The target is a bacterial DUF1428 domain-containing protein.

Target sequence: MLTAKLDDWHVAQIAKTVWMEQDALEYIEAVGDDVPEGKLTSFPMSVKLEEGEVVVFSWIRYTSREERDRILALVMADPRSQDHMSPESMPFDGKRMIFGGFIILVS

Starting binder sequence: NLLAGSGEVIWAFLFPRTPRMVADMLRFIELARKRERRGGRDSPADAREMRELAARLRPEFASNPSIPLYYAALS

Predicted complex (target, then binder):
């Protein structure tokens, strides 16, 4: 029971499980350790980081754009994903979250 | 899109968290992994700590931006 509740309730573990079951290559959440504050731009500035907060950098890696689109559709249909998928239940602006897609050039 | 299908891609997120929430999540993961290594059994002290952590983390699970669902809001 607790193990099942842990997997269900641990958000990073739940999200990782849903994505990895659909064959995403990698799911990572990383907390800032040595993040410069910057002068013109920085990770902290980009999310309007407040005193006492840390920045989290999270990513999902896929074999291709096509696989990303396929996997996302399956994740969106998964009941475990439904709690916060409604536009009405989530802030449109994401409360200081930013995100985007990247193509890996070197690995 | 000229680069579609050219190679591996990443979808990335950046967001703020409090150090307390990060510490609670890491501790909860640590105890959960310990329980798995022990065949699903906890000491009584570990079980109490996991319940206390779960209670503190439960409200944050409902609004946790680490769920890639924010990713879908842009599709």
């Amino acid at each position: 029971m607790l193990t099942a509740k842990l997997d269900d309730w641990h958000v990073a573990q739940i999200a990782k499980t849903v994505w990895m079951e659909q064959d995403a290559l990698e799911y990572i959440e990383a907390v800032g350790d040595d993040v410069p504050e910057g002068k013109l731009t920085s990770f902290p500035m980009s999310v309007k980081l407040e005193e006492g907060e840390v920045v989290v950098f999270s990513w999902i890696r896929y074999t291709s754009r096509e696989e990303r689109d396929r996997i996302l559709a399956l994740v969106m249909a998964d009941p475990r994903s439904q709690d916060h998928m409604s536009p009405e239940s989530m802030p449109f602006d994401g409360k200081r979250m930013i995100f985007g897609g990247f193509i890996i050039l070197v690995s | 899109n000229l680069l579609a299908g050219s190679g591996e891609v990443i979808w990335a997120f950046l967001f703020p968290r409090t150090p307390r929430m990060v510490a609670d999540m890491l501790r909860f993961i640590e105890l959960a992994r310990k329980r798995e290594r022990r065949g699903g059994r906890d000491s009584p002290a570990d079980a109490r700590e996991m319940r206390e952590l779960a209670a503190r983390l439960r409200p944050e699970f409902a609004s946790n931006p680490s769920i890639p669902l924010y990713y879908a809001a842009l599709s």

Every structure and effect described here is computed, not measured.

The first step pairs Trp11His with Ile29Asn. On the binder's strand, Trp11 shares a backbone hydrogen bond with target Ile60 and lies against target Arg68 and Phe99 through Gly101; Ile29, in the first helix, has no lasting contact. With these mutations, the predicted hold on the target tightens, and the variant becomes the parent sequence. His11 retains only the contacts with target Ile60 and Gly100, while Asn29 hydrogen bonds to target Gln13. That polar bond may help, though neither mutation is tested alone.

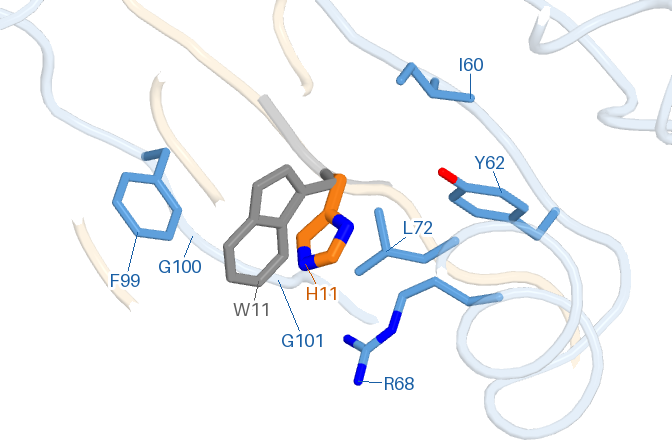
Trp11His near target Ile60, Arg68 and Gly100, with the old side chain gray, the new one orange and target residues blue. Here and below, any dashes link polar atoms that lie close in one sampled model; the description keeps to bonds found in a majority of the models.

Next come Leu14Met and Leu57Trp. Strand residue Leu14 sits among target Phe43, Val47, Val55, Phe57 and Ile98; Leu57, in the second helix, touches target Ala12. Bearing these substitutions, the binder is predicted to bind about as strongly, and the parent sequence stands. Trp57 loses its contact, while Met14, also flexible and hydrophobic, keeps the same neighbors.

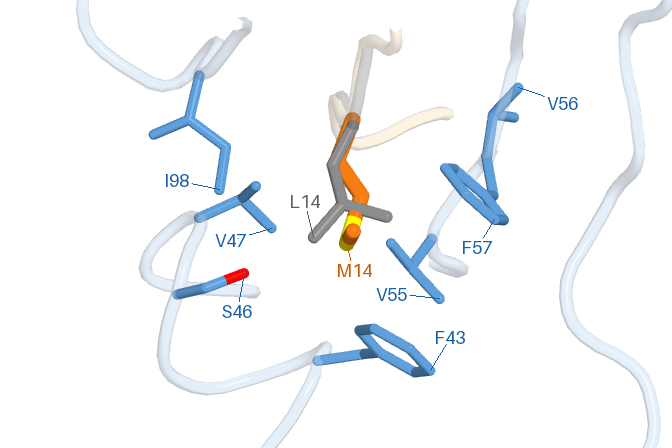
Leu14Met among target Phe43, Val47, Phe57 and Ile98.

Phe61Lys and Pro68Val alter residues of the second and third helices that have no stable target partner. Relative to the parent sequence, modelled binding is essentially unchanged, and neither is kept. Val68 reaches target Met97 to no evident benefit, and Lys61 stays clear of the target.

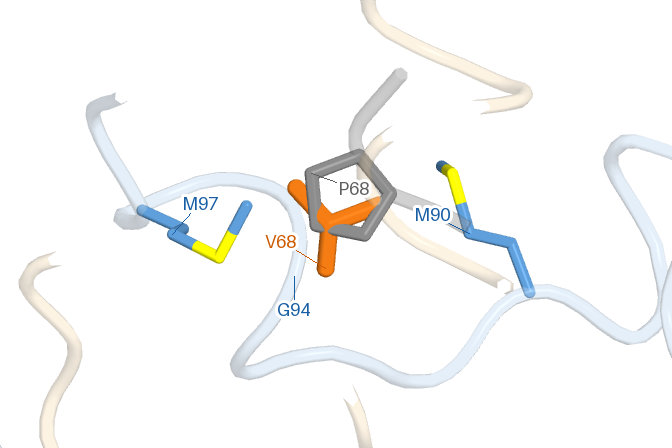
Pro68Val near target Met90 and Met97.

Leu14Phe changes the leucine in the target's hydrophobic cluster, and Tyr70Ile a third-helix residue that grazes target Met85. With both, the predicted hold stays much the same, so the parent sequence remains. Phe14 loses target Val47 and Val55 but keeps the rest of the cluster, which seems to accept different shapes. Ile70 meets target Met90 and Met97.

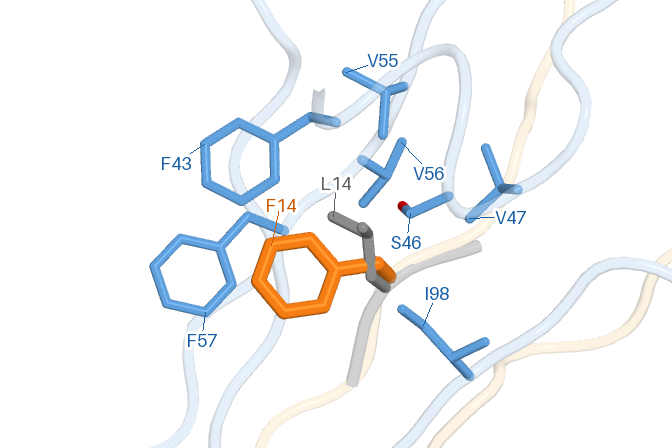
Leu14Phe among target Phe43, Phe57 and Ile98.

Arg58Phe and Ile67Asp replace a second-helix arginine resting on target Val11 and a third-helix isoleucine with no regular partner. So substituted, the binder is predicted to bind less strongly, and the pair is dropped. The binder shifts, and neither new residue engages the target. An unpaired charge at position 67 or the loss of the arginine could be responsible.

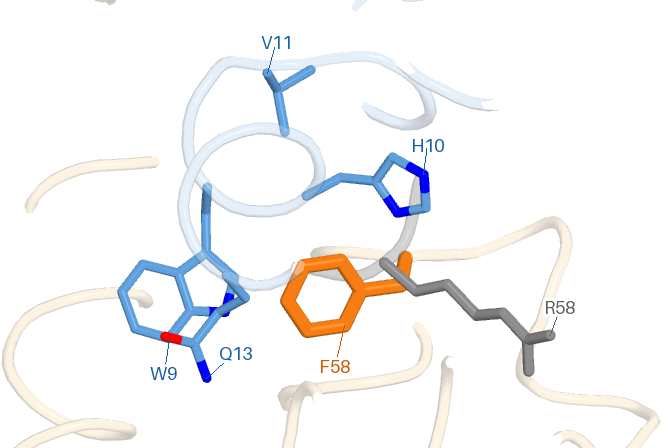
Arg58Phe near target Trp9, Val11 and Gln13.

In the next step, Glu60Phe changes a second-helix residue free of the target, and Tyr70Met the tyrosine brushing target Met85. Against the parent sequence, computed binding is about level, and neither is adopted. Phe60 touches target Pro91, and Met70 target Leu72 and Met76, so added hydrophobic contact need not bring a gain.

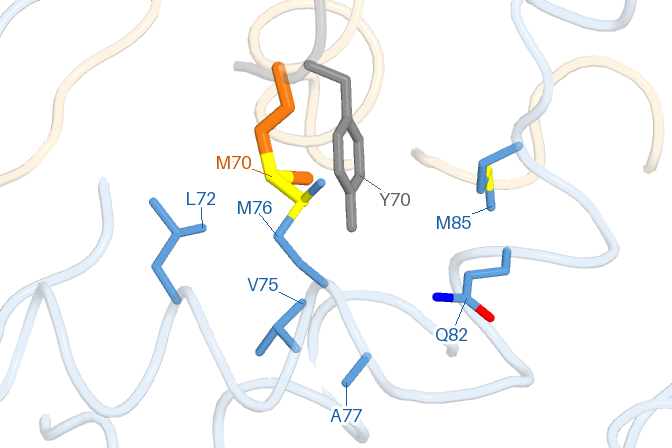
Tyr70Met near target Leu72, Met76 and Met85.

Ala12Tyr, Arg17Glu and Val22Met come together. On the strand, Ala12 touches target Phe102 and Arg17 target Val56, and both make backbone hydrogen bonds; first-helix Val22 meets target Val31. With these mutations, the predicted hold loosens sharply, and they are discarded. The variant cannot be placed reliably, so its contacts are unknown. Tyrosine may crowd a site suited to alanine, or glutamate may repel nearby target Glu29.

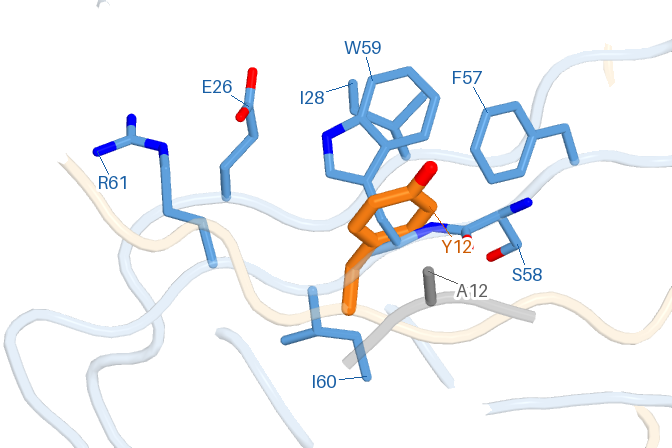
Ala12Tyr, overlaid on the parent sequence's pose, near target Phe57 and Trp59.

Arg51Val, Arg58His and Ala72Ile fall in the second and third helices. Arg51 skims target Asp8, Arg58 rests on target Val11, and Ala72 lacks a steady partner. Bearing all three, the binder has about the same predicted strength, and the parent sequence stands. Val51 finds target Leu6, and Ile72 target Met76 and Met85. His58 gives up target Val11, a contact that appears either dispensable or compensated.

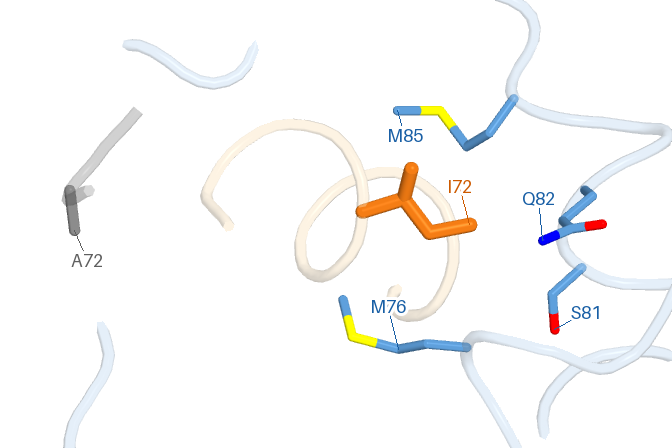
Ala72Ile near target Met76 and Met85, with the earlier binder overlaid on the new pose.

Arg17Ala shortens the strand residue lying on target Val56, and Asn64Asp puts a charge on an unengaged loop residue. Relative to the parent sequence, predicted binding deteriorates, and both are set aside. The pose moves: Ala17 keeps its backbone bond to target Val54 but loses Val56, and Asp64 touches target Lys95. The long arginine side chain may help seat this end of the strand.

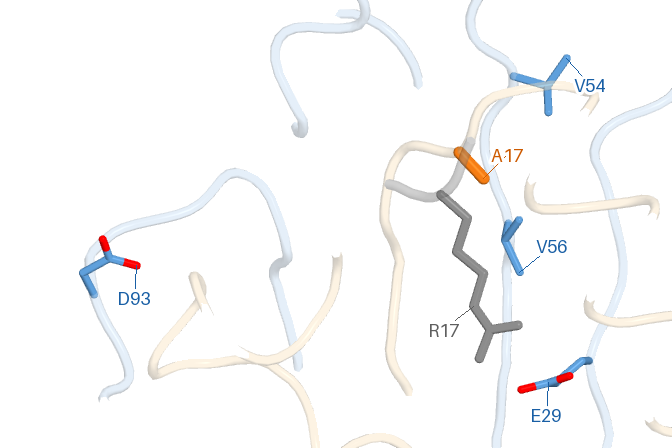
Arg17Ala near target Glu29, Val54 and Val56.

Val22Lys, Phe28Tyr and Ser66Phe follow. In the first helix, Val22 touches target Val31 and Phe28 target Trp9; loop residue Ser66 has no consistent contact. With this set, the modelled hold loosens greatly, and none is kept. Lys22 leaves target Val31 for Val54 and the backbone of Gly32, Tyr28 stays on target Trp9, and Phe66 meets target Ser81 and His84. Charge at a hydrophobic contact and bulk in the loop are both plausible causes.

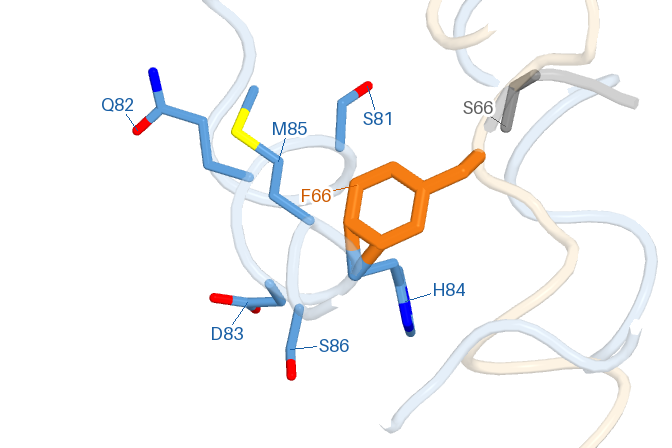
Ser66Phe near target Ser81 and His84, with the earlier binder overlaid on the new pose.

His11Tyr enlarges the strand residue on target Gly100, while Tyr71Ile changes a third-helix residue without a firm contact. Carrying both, the binder is expected to bind with similar strength, and the parent sequence is retained. Tyr11 recovers the tryptophan's contacts with target Arg68, Phe99 and Gly101, which suggests that broader aromatic packing here adds little.

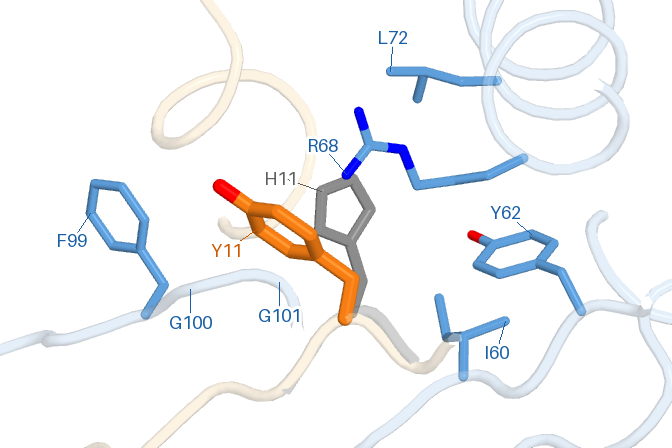
His11Tyr near target Arg68, Phe99 and Gly100.

His11Glu replaces the same histidine on target Gly100, together with Ile67Pro at the unengaged start of the third helix. Relative to the parent sequence, predicted binding improves, and both mutations are carried forward. Glu11 keeps the backbone bond to target Ile60 and forms a salt bridge with target Arg68, while Pro67 rests on target Met97. Charge pairing may contribute, as may proline's good fit in the first turn of a helix.

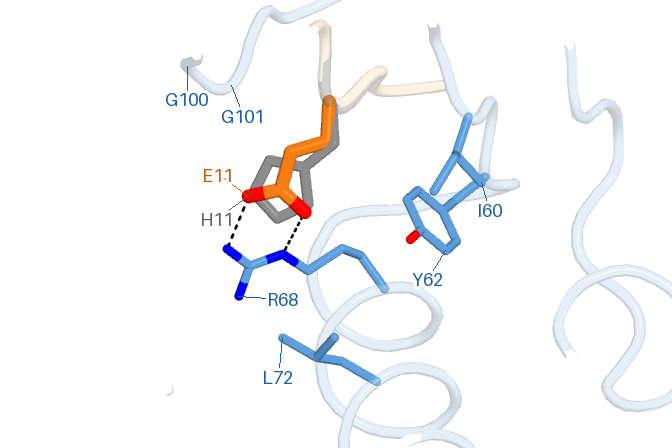
His11Glu near target Ile60 and Arg68.

Leu14Arg puts a charge where leucine meets the target's hydrophobic cluster, and Asn64Asp again alters the free loop residue. With these, the predicted hold is little changed, and neither is retained. Arg14 still touches target Phe43, Phe57 and Ile98, presumably through its aliphatic stem, and Asp64 grazes target Lys95. The tolerance of Asn64Asp here points to Arg17Ala as the likelier cause of their earlier joint setback.

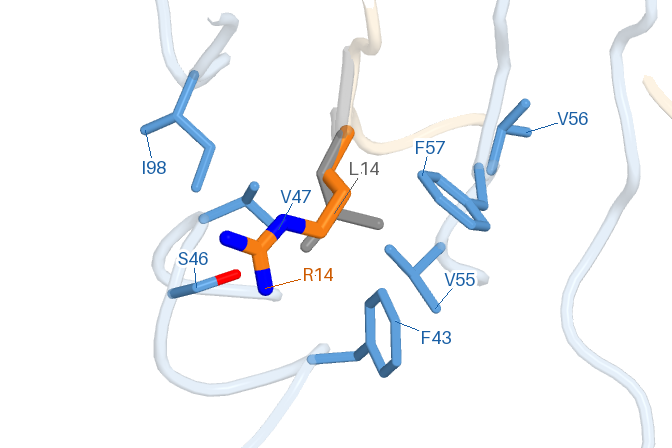
Leu14Arg among target Phe43, Phe57 and Ile98.

Glu11Pro and Pro16Ala both lie on the strand, where Glu11 pairs with target Arg68 and Pro16 touches target Glu53 and Arg96. Bearing them, the binder is predicted to bind about equally well, and the parent sequence stays. Pro11 trades the salt bridge for packing against target Ile60 and Tyr62, and Ala16 keeps only target Glu53. The salt bridge thus appears replaceable.

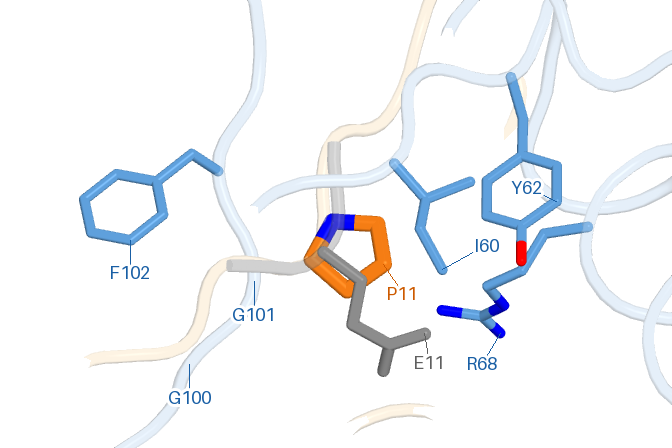
Glu11Pro near target Ile60, Tyr62 and Arg68.

Ser66Phe and Pro68Val are now combined. Ser66 lightly contacts target Ala15, Tyr27 and Glu29, and Pro68 lies against target Trp19 and Tyr27. Compared with the parent sequence, computed binding deteriorates, and the pair is dropped. Phe66 meets target Ile14 and Ala15, while Val68 exchanges target Tyr27 for Ile60. Both variants containing Phe66 have lost ground, which casts suspicion on its bulk, although losing proline's packing against aromatic rings may also matter.

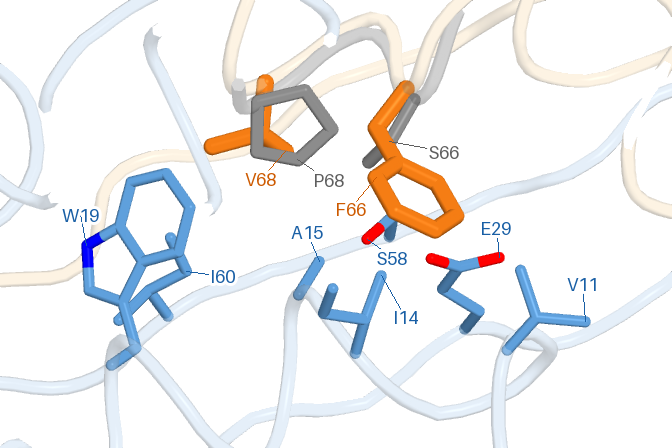
Ser66Phe and Pro68Val near target Ile14, Ala15, Trp19 and Ile60.

Glu11Trp, Arg17Tyr and Phe61Ala replace the partners of target Arg68, of target Val56, and of target Val11 and Ala12, respectively. With the three, the predicted hold loosens markedly, and the parent sequence stands. Trp11 packs as it did originally, without a salt bridge, and Tyr17 keeps the arginine's contacts. Ala61 loses touch, and the links from binder Asn29 to target Gln13 and binder Arg58 to target Asp8 vanish. Poorer seating of the helices may contribute, but no single mutation can be blamed.

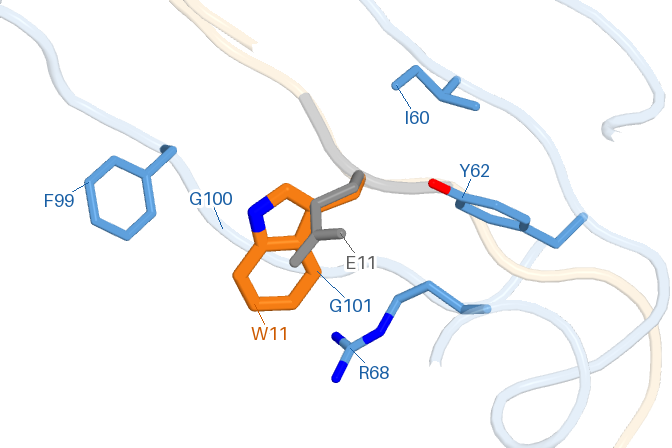
Glu11Trp near target Arg68, Phe99 and Gly100.

Ser63Trp and Asn64Phe change the end of the second helix and the adjoining loop, where neither residue holds a target contact. Bearing these substitutions, the binder is predicted to bind less strongly, and they are not kept. Trp63 only skims target Ser89 and Met90, and Phe64 target Asp93, while binder Arg58 loses its salt bridge to target Asp8. The rings probably bury too little surface to offset that loss.

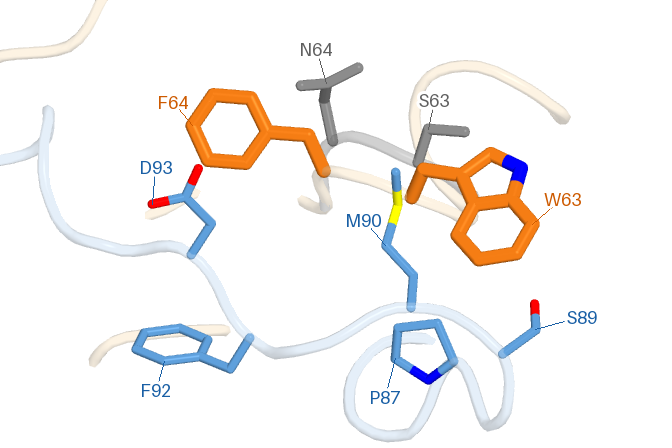
Ser63Trp and Asn64Phe near target Ser89, Met90 and Asp93.

Another step joins Glu11His, Phe15Asp and Asp42Leu. Glu11 pairs with target Arg68, strand residue Phe15 lies on target Val56, Ser58 and Met97, and loop residue Asp42 has no stable contact. Relative to the parent sequence, predicted binding improves, and all three are adopted. His11 touches target Arg68 and Gly100, and Leu42 remains unengaged. Asp15 forms a salt bridge with target Lys95, which also gains contacts with binder Asn64 and Pro67, while binder Arg17 pairs with target Glu29. This polar network is a plausible source of the gain, though Phe15Asp is never tested alone.

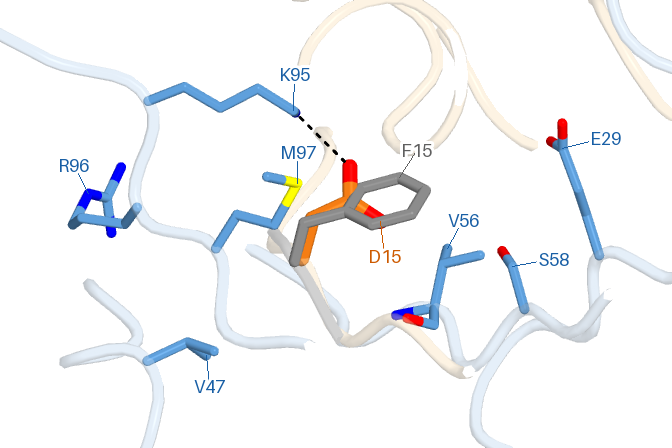
Phe15Asp near target Val56, Lys95 and Met97.

This variant is the best overall, with predicted binding far better than at the start. It carries Trp11His, Phe15Asp, Ile29Asn, Asp42Leu and Ile67Pro.

Final binder sequence: NLLAGSGEVIHAFLDPRTPRMVADMLRFNELARKRERRGGRLSPADAREMRELAARLRPEFASNPSPPLYYAALS

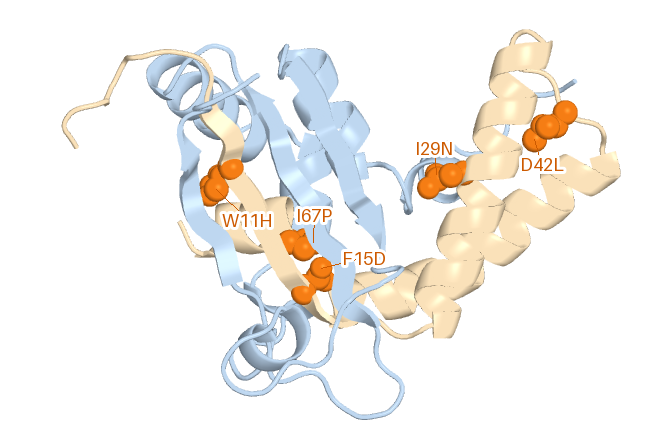
The final complex, with the target pale blue, the binder pale orange and side chains that differ from the start as orange spheres.

The predictions favor a binder whose residues 8 to 17 pair through the backbone with target strands on both sides, Val54 to Tyr62 and Ile98 to Phe102. Nonpolar binder residues Val9, Ile10, Ala12, Phe13 and Leu14 supply packing, although position 14 accepts other long or aromatic side chains. Position 11 is also permissive, with histidine or glutamate in the improved variants. At the strand's end, the favored arrangement is an acid at 15 facing target Lys95 and arginine at 17 facing target Glu29.

Around the strand, the predictions favor binder Val22 on target Val31, a polar Asn29 at target Gln13, Arg58 opposite target Asp8, an aromatic Phe61 on target Val11, and prolines at 67 and 68 against target Met97 and Trp19. They argue against bulky rings at binder positions 12, 63, 64 and 66, charges at 22 and 67, and replacing Arg17, with the caution that each of these lessons comes from mutations made in combination.